Client: The target is a DUF6922 domain-containing protein from Chloroflexota: MRDEASDAEIPISTCWLFPEYNFDLMTAEEFFPVIVERILNRGSWAEIRWLLNRYERERIAAWVQRHGYRRLDKRALHYWCWMLGIQAVHKPPWEIESQAIQ

The starting nanobody, with both chains numbered sequentially, is: QVQLQESGGGLVQAGGSLRLSCAGSGRTSSIIGMAWFRQAPGKEREFVSSIPLGGGITVYRDSVKGRFTIARDNAANAVYLQMNSLKPEDTAVYYCAAKLGMDSPPYWGQGTQVTVSS

Backbone model:
């Protein structure tokens, strides 16, 4: 949705977040993971508000819990875990115990 | 810096209602989100509800959905938690919290006791 009068499926103001995609062909339902990732990381508050209204909050929280450690920057991860009530996020085994070093 | 003061806690019978208030003072214009947490004796502090920046969006833990309502009054720099259909398991100290930076620790109020008798 480009503005309040537009019926665009995804706000056109976000188009630069998706340079590897044809924005005109993206759908909110099929592109949920990348849309959540890019908007939670770098979206404006208006775009974040759209995101949280477009998808169920539980679905967004589940994505953050499963993928946020790898996909969100540290500041966004900290903020959204706190705001969504997420106590623990999934971490790859190699991040937990220096098993990936050496 | 921000100071937060909770009020409205007390003793209530199961099925009853309470309304918690949290008044903010100081640099409240920098707040980017507010939340309620609670902690029962011997348990970890747990998320109850939040309002991210801008208002109009509310988040609840599953066990309180439909019973609790969070609301923010930006003009009063306050957040409220309306708690209906209270259960003994809602007994806890309730803390108001505010975020001023995405990577910064939150500011916490002193807490207000809510006790729900069966």
């Amino acid at each position: 949705m480009r503005d309040e009068a537009s019926d665009a499926e995804i706000p056109i103001s976000t188009c630069w977040l998706f340079p590897e995609y044809n924005f005109d062909l993206m759908t909110a339902e099929e592109f949920f993971p990348v849309i959540v990732e890019r908007i939670l990381n770098r979206g404006s508050w208006a775009e974040i508000r759209w995101l949280l209204n477009r998808y169920e909050r539980e679905r967004i929280a589940a994505w953050v819990q499963r993928h946020g450690y790898r996909r969100l920057d540290k500041r966004a991860l900290h903020y959204w875990c706190w705001m969504l009530g997420i106590q623990a996020v999934h971490k790859p085994p190699w991040e937990i115990e220096s098993q990936a070093i050496q | 810096q921000v100071q937060l003061q909770e009020s409205g806690g007390g003793l209530v019978q199961a099925g009853g209602s309470l309304r918690l208030s949290c008044a903010g003072s100081g640099r409240t214009s920098s707040i980017i989100g507010m939340a309620w947490f609670r902690q029962a004796p011997g348990k970890e502090r747990e998320f109850v509800s939040s309002i991210p920046l801008g208002g109009g969006i509310t988040v609840y833990r599953d066990s309180v959905k439909g019973r609790f309502t969070i609301a923010r009054d930006n003009a009063a720099n306050a957040v409220y938690l309306q708690m209906n259909s209270l259960k003994p398991e809602d007994t806890a100290v309730y803390y108001c919290a505010a975020k001023l930076g995405m990577d910064s620790p939150p500011y916490w109020g002193q807490g207000t006791q809510v006790t729900v008798s069966s």

Consultant: All structures and binding effects here are computed, and only experiments could confirm them.

Client: What does valine in place of Ile51, in the binder's CDR2, do?

Consultant: Predicted affinity is higher, and this mutant becomes the working design. Either residue only grazes the target's Met83. Elsewhere, binder Leu53 gains contact with target Ile48, and binder Trp108 with target Trp82. The smaller side chain may act indirectly, by letting the nanobody settle differently.

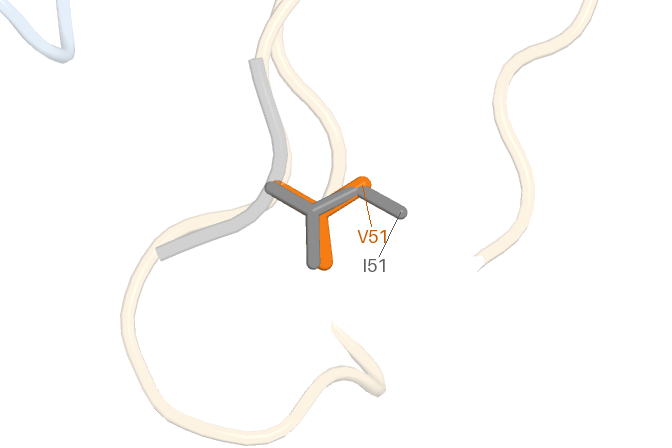
Valine in place of binder Ile51, with no target residue close enough to draw; close-ups show old side chains in gray, new ones in orange and target residues in blue. Throughout, dashed lines are the polar contacts of just the one model drawn; the discussion ignores those that don't recur across predictions.

Client: And isoleucine in place of Leu53, in the same loop?

Consultant: It scores below the working design, so leucine stays. Leucine lies against the target's Trp45, Ile48 and Arg49, while isoleucine keeps only Trp45 of these, though the backbone hydrogen bond to target Tyr79 survives. Binder Pro52 also loses target Trp80. Isoleucine branches close to the backbone, which may fit this spot poorly.

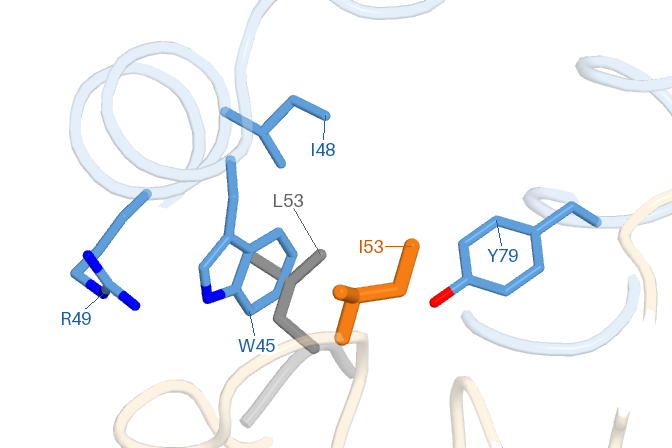
Isoleucine in place of binder Leu53, with target Trp45, Ile48, Arg49 and Tyr79.

Client: What about glutamine in place of Gly33, in CDR1?

Consultant: That is expected to hurt badly, and it is dropped. Glycine sits at the edge of contact with the target's Tyr79 and Met83. The mutant has no reliable placement on the target, so its contacts are unknown, but there may be no room for a side chain here.

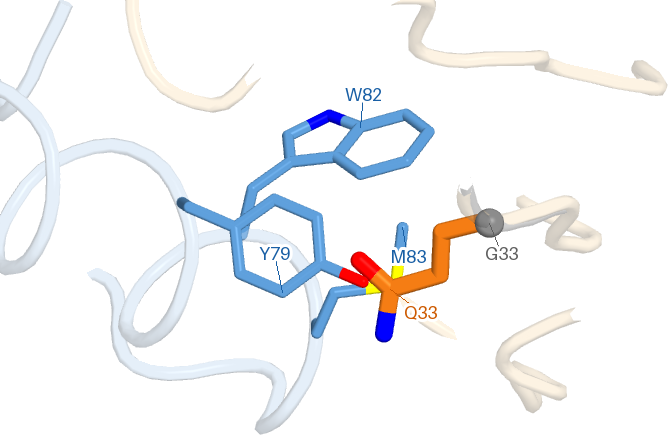
Glutamine in place of binder Gly33, overlaid on the earlier pose, with target Tyr79, Trp82 and Met83.

Client: How does leucine in place of Pro52, in CDR2, fare?

Consultant: The modelled interaction gets stronger, and leucine is carried forward. Proline rests on the target's Trp80 and Met83; leucine contacts Met83 and Trp45, which binder Met102 now reaches too. A longer nonpolar side chain plausibly fills this hydrophobic patch better, enough to outweigh binder Leu53 losing its Ile48 contact and its hydrogen bond to Tyr79.

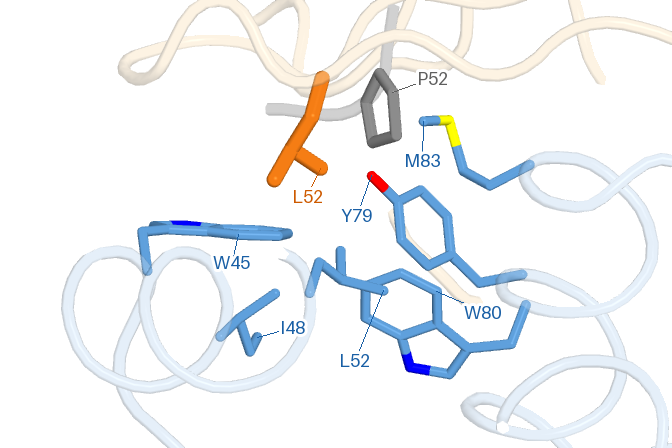
Leucine in place of binder Pro52, with target Trp45, Trp80, Met83 and their neighbors.

Client: In CDR3, what happens with arginine in place of Pro106?

Consultant: Predicted affinity is far lower, so proline remains. Both residues contact the target's Trp82, but in the mutant binder Ala35 loses that tryptophan and binder Ile32 loses its backbone hydrogen bond to target Tyr79. Proline's rigid ring may hold the loop in a shape that a flexible, charged arginine cannot maintain.

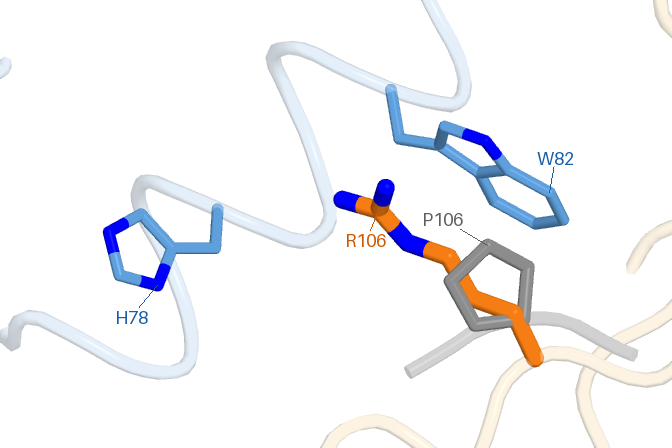
Arginine in place of binder Pro106, with target His78 and Trp82.

Client: And leucine in place of Gly55, in CDR2?

Consultant: This mutant scores far below the working design and is set aside. Glycine only brushes the target's Arg49, whereas leucine lies against it and forms a backbone hydrogen bond. However, the binder loses the bond from Ile32 to Tyr79, along with the contacts of Phe47 with Leu84 and Met102 with Trp45. The loop may need glycine's backbone freedom.

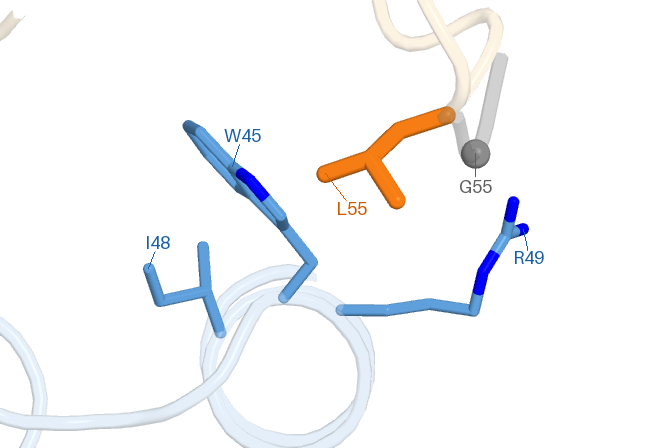
Leucine in place of binder Gly55, with target Trp45, Ile48 and Arg49.

Client: What does alanine in place of the binder's Leu52 give?

Consultant: A much weaker modelled interaction, so leucine is retained. Alanine still touches the target's Trp45 and Met83, but binder Ile32 and Met102 both lose Trp45, while binder Ile57 shifts toward it. A methyl group probably leaves this patch underfilled, even with the same partners.

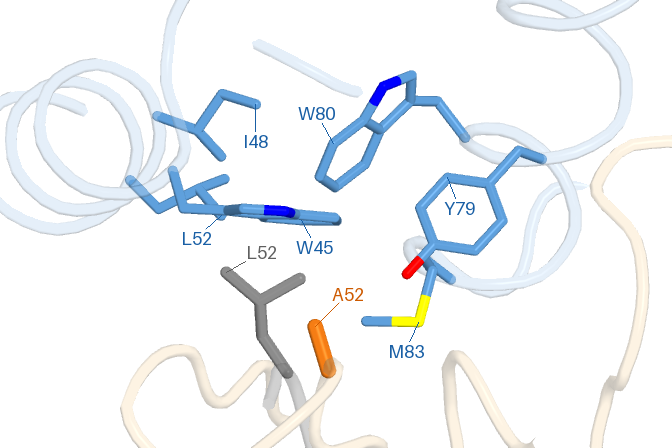
Alanine in place of binder Leu52, with target Trp45, Trp80, Met83 and their neighbors.

Client: How about threonine in place of Met34, in CDR1?

Consultant: It is expected to help, and it joins the working design. Like methionine, threonine makes only marginal contact with the target's Trp82. The gains come elsewhere, as binder Leu52 meets target Trp80 and binder Asp103 meets target Arg75. This position usually faces into a nanobody's core, so it may influence how the loops sit.

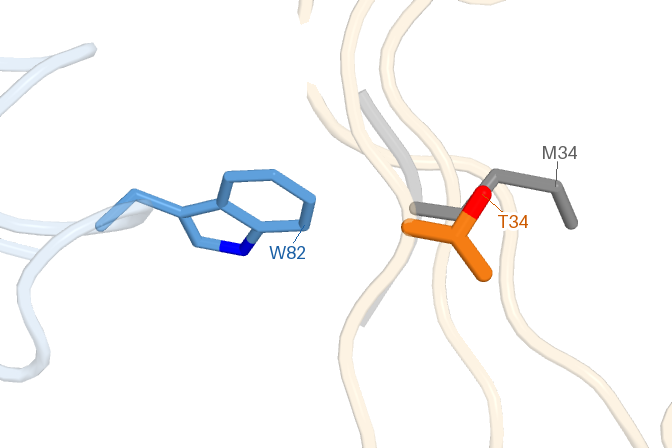
Threonine in place of binder Met34, with target Trp82.

Client: And valine in place of that Thr34?

Consultant: Predicted affinity falls sharply, and threonine stays. Valine is just as peripheral to the target's Trp82, yet the binder loses the hydrogen bond from Ile32 to Tyr79 and the contacts of Leu52 with Trp80 and Leu53 with Trp45. The two side chains are similar in shape, which suggests that threonine's hydroxyl matters, though no target contact shows why.

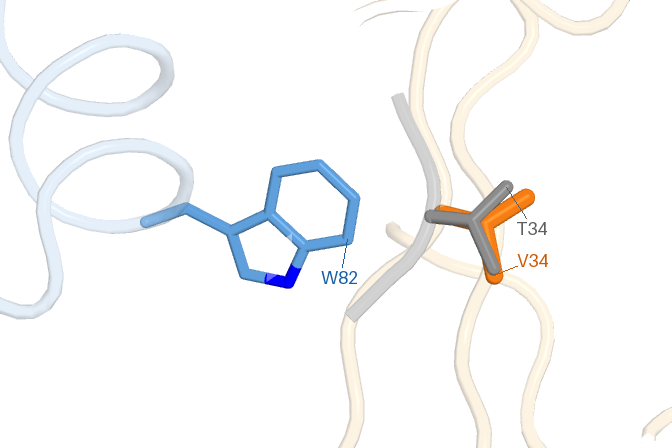
Valine in place of binder Thr34, with target Trp82.

Client: What comes of leucine in place of Ile57, in CDR2?

Consultant: The mutant scores well below the working design and is discarded. Leucine keeps isoleucine's contacts with the target's Leu52 and Arg57 and adds Met83 and Leu84. But binder Ile32 loses its bond to Tyr79, binder Leu52 loses Trp80, and binder Leu53 loses Trp45. The new local fit seems to come at the expense of those aromatic partners.

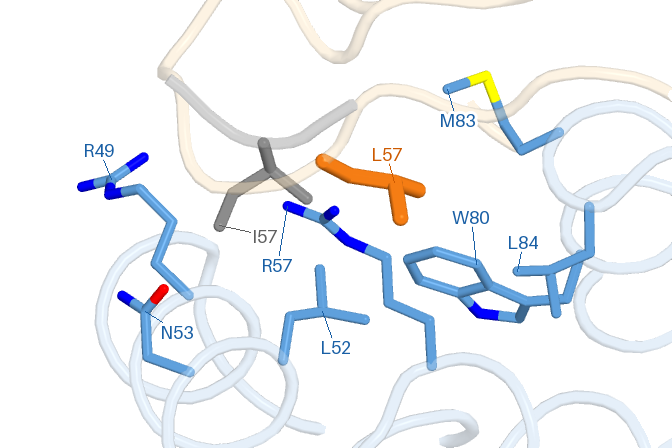
Leucine in place of binder Ile57, with target Leu52, Arg57, Met83, Leu84 and their neighbors.

Client: With Thr34 present, what about proline in place of the binder's Leu52?

Consultant: The modelled interaction gets far weaker, so leucine is kept. Proline touches the target's Trp45 and Trp80, as leucine does, plus Met83. Around it, binder Ile32 loses Trp45 and binder Leu53 loses Arg49, and binder Asp62 approaches the similarly charged target Glu58. As with alanine, a shorter side chain appears to support the surrounding interface less well.

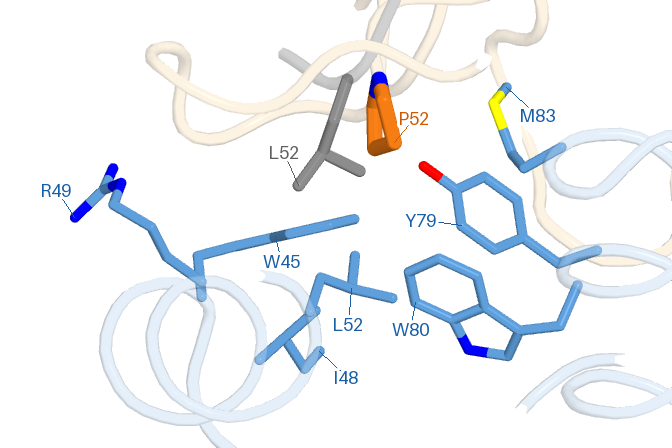
Proline in place of binder Leu52, with target Trp45, Trp80, Met83 and their neighbors.

Client: What is the effect of arginine in place of Gly33?

Consultant: Predicted affinity is much lower, and glycine remains. It sits just off the target's Tyr79, Trp82 and Met83, and with arginine no trustworthy arrangement of the complex emerges. Since neutral glutamine behaves the same way, bulk is a likelier cause than charge.

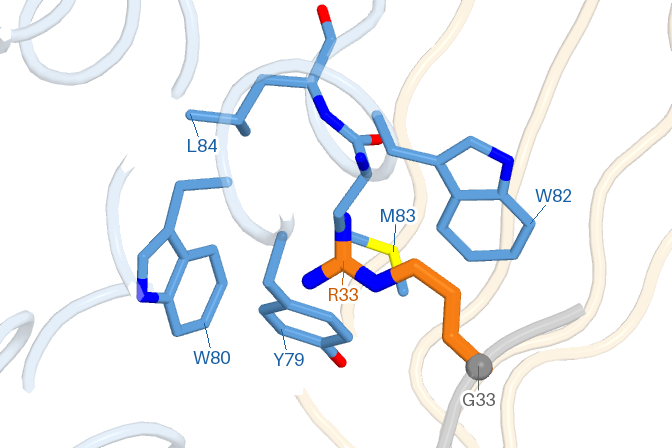
Arginine in place of binder Gly33, overlaid on the earlier pose, with target Tyr79, Trp82, Met83 and their neighbors.

Client: And tyrosine in place of Val59, in CDR2?

Consultant: It scores about level with the working design, which keeps valine. Valine contacts the target's Leu84, and the larger ring also reaches Arg57 and Met83. Meanwhile binder Leu52 loses Trp45, and binder Ile57 trades target Arg57 for Arg49. The gains and losses may simply cancel.

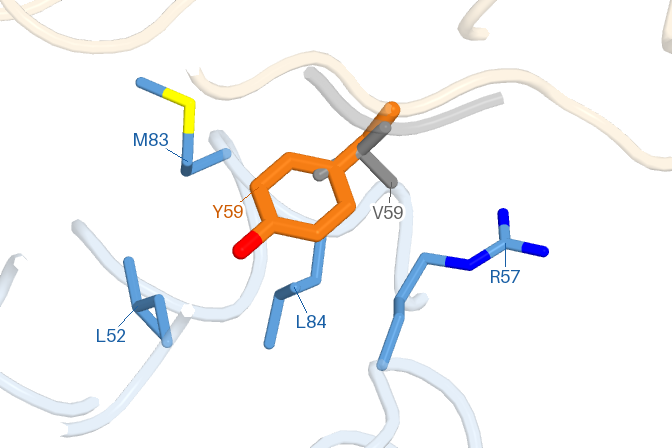
Tyrosine in place of binder Val59, with target Leu52, Arg57, Met83 and Leu84.

Client: How does asparagine in place of Leu53 compare?

Consultant: Predicted affinity is essentially unchanged, and the substitution is not adopted. Leucine's nonpolar contacts with the target's Trp45 and Arg49 give way to a hydrogen bond with Arg49, which binder Ile57 now touches as well. That bond plausibly compensates. Asparagine also branches at the same point as leucine, unlike isoleucine, so shape may matter more here than hydrophobicity.

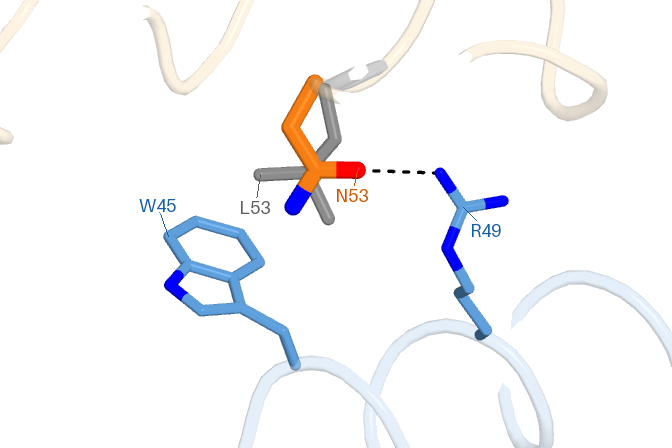
Asparagine in place of binder Leu53, with target Trp45 and Arg49.

Client: What about tyrosine in place of Ile57?

Consultant: The modelled interaction holds roughly steady, so isoleucine stays. Tyrosine contacts the same target residues, Leu52 and Arg57. Binder Val59 also reaches that arginine, but binder Lys65 comes near its positive charge, and binder Leu52 loses Trp45. There seems to be room for a ring, without any net benefit.

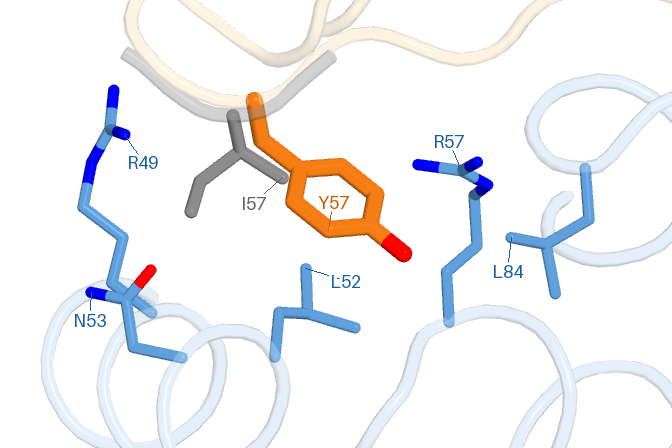
Tyrosine in place of binder Ile57, with target Leu52, Arg57 and their neighbors.

Client: And phenylalanine in place of Ile57?

Consultant: It is expected neither to help nor to hurt appreciably, and the working design stands. The ring keeps the target's Leu52 and Arg57 and adds Leu84, while binder Leu52 again loses Trp45. Unlike leucine at this position, both aromatic residues preserve the hydrogen bond from binder Ile32 to Tyr79, which may be why they are tolerated.

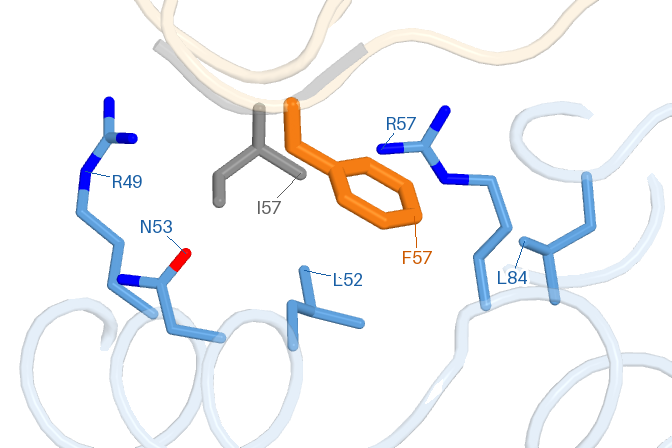
Phenylalanine in place of binder Ile57, with target Leu52, Arg57, Leu84 and their neighbors.

Client: What happens with tyrosine in place of Met102, in CDR3?

Consultant: That mutant scores far below the working design, so methionine is retained. Both side chains contact the target's Trp45, Arg75 and Tyr79. With tyrosine, binder Leu52 loses Trp45, and the backbone hydrogen bond to target Arg49 passes from binder Gly55 to Leu53. Those shifts hardly explain so large a drop, though flexible methionine may fit among the aromatic residues better than a rigid ring.

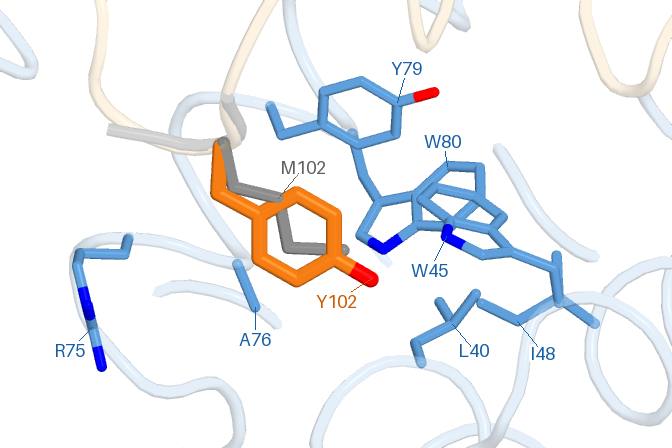
Tyrosine in place of binder Met102, with target Trp45, Arg75, Tyr79 and their neighbors.

Client: And valine in place of Ser50, in CDR2?

Consultant: It is expected to hurt a great deal and is not taken up. Serine nestles against the target's Met83 and hydrogen bonds to its backbone. The mutant's position on the target is too uncertain to read contacts from, but valine has no hydroxyl to make that bond, and its extra bulk may crowd the site.

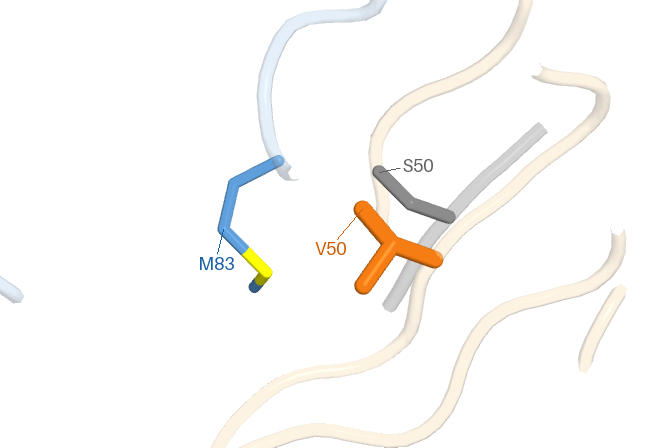
Valine in place of binder Ser50, with target Met83.

Client: Which design comes out best overall?

Consultant: The one with threonine in place of Met34, valine in place of Ile51 and leucine in place of Pro52. It scores far above the starting nanobody, and its interface is predicted with confidence.

Its sequence is: QVQLQESGGGLVQAGGSLRLSCAGSGRTSSIIGTAWFRQAPGKEREFVSSVLLGGGITVYRDSVKGRFTIARDNAANAVYLQMNSLKPEDTAVYYCAAKLGMDSPPYWGQGTQVTVSS

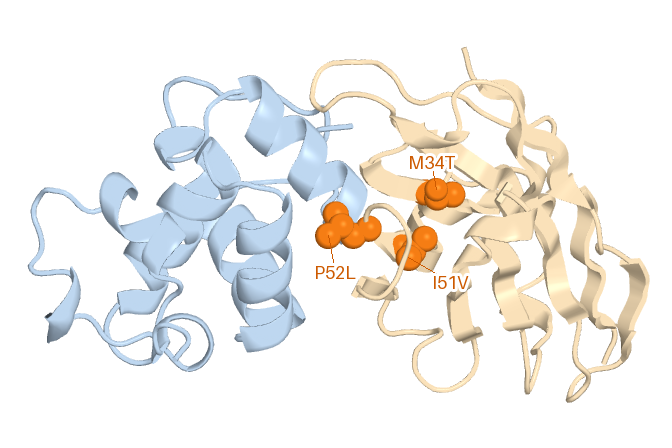
The whole final complex, with the target in pale blue, the binder in pale orange and the side chains that differ from the start as orange spheres.

Client: So what does this target want from a binder?

Consultant: The predictions favor well-fitted nonpolar side chains against its largely helical, aromatic-rich surface. Binder Leu52 covers target Trp45 and Trp80, while binder Ile32 and Met102 share Trp45 and Tyr79. Binder Ala35, Phe37, Lys99 and Pro106 surround target Trp82, and binder Phe47 and Val59 meet Leu84.

Polar links complete the modelled interface. Binder Ser50 bonds to the backbone of Met83, and the backbones of binder Ile32, Gly55 and Thr58 bond to target Tyr79, Arg49 and Arg57, respectively. Binder Lys65 forms a salt bridge with target Glu58. Just behind the contact surface, threonine is favored at binder position 34 and valine at 51.

There is some latitude in the binder: position 53 accepts leucine or asparagine, 57 accepts isoleucine, tyrosine or phenylalanine, and 59 accepts valine or tyrosine. The predictions argue against bulky replacements for Gly33 or Gly55, shorter side chains at 52, valine at 34 or 50, isoleucine at 53, leucine at 57, tyrosine at 102 and arginine at 106. They give little reward for extra local contacts that come at the cost of the hold on the target's Trp45, Tyr79 and Trp80.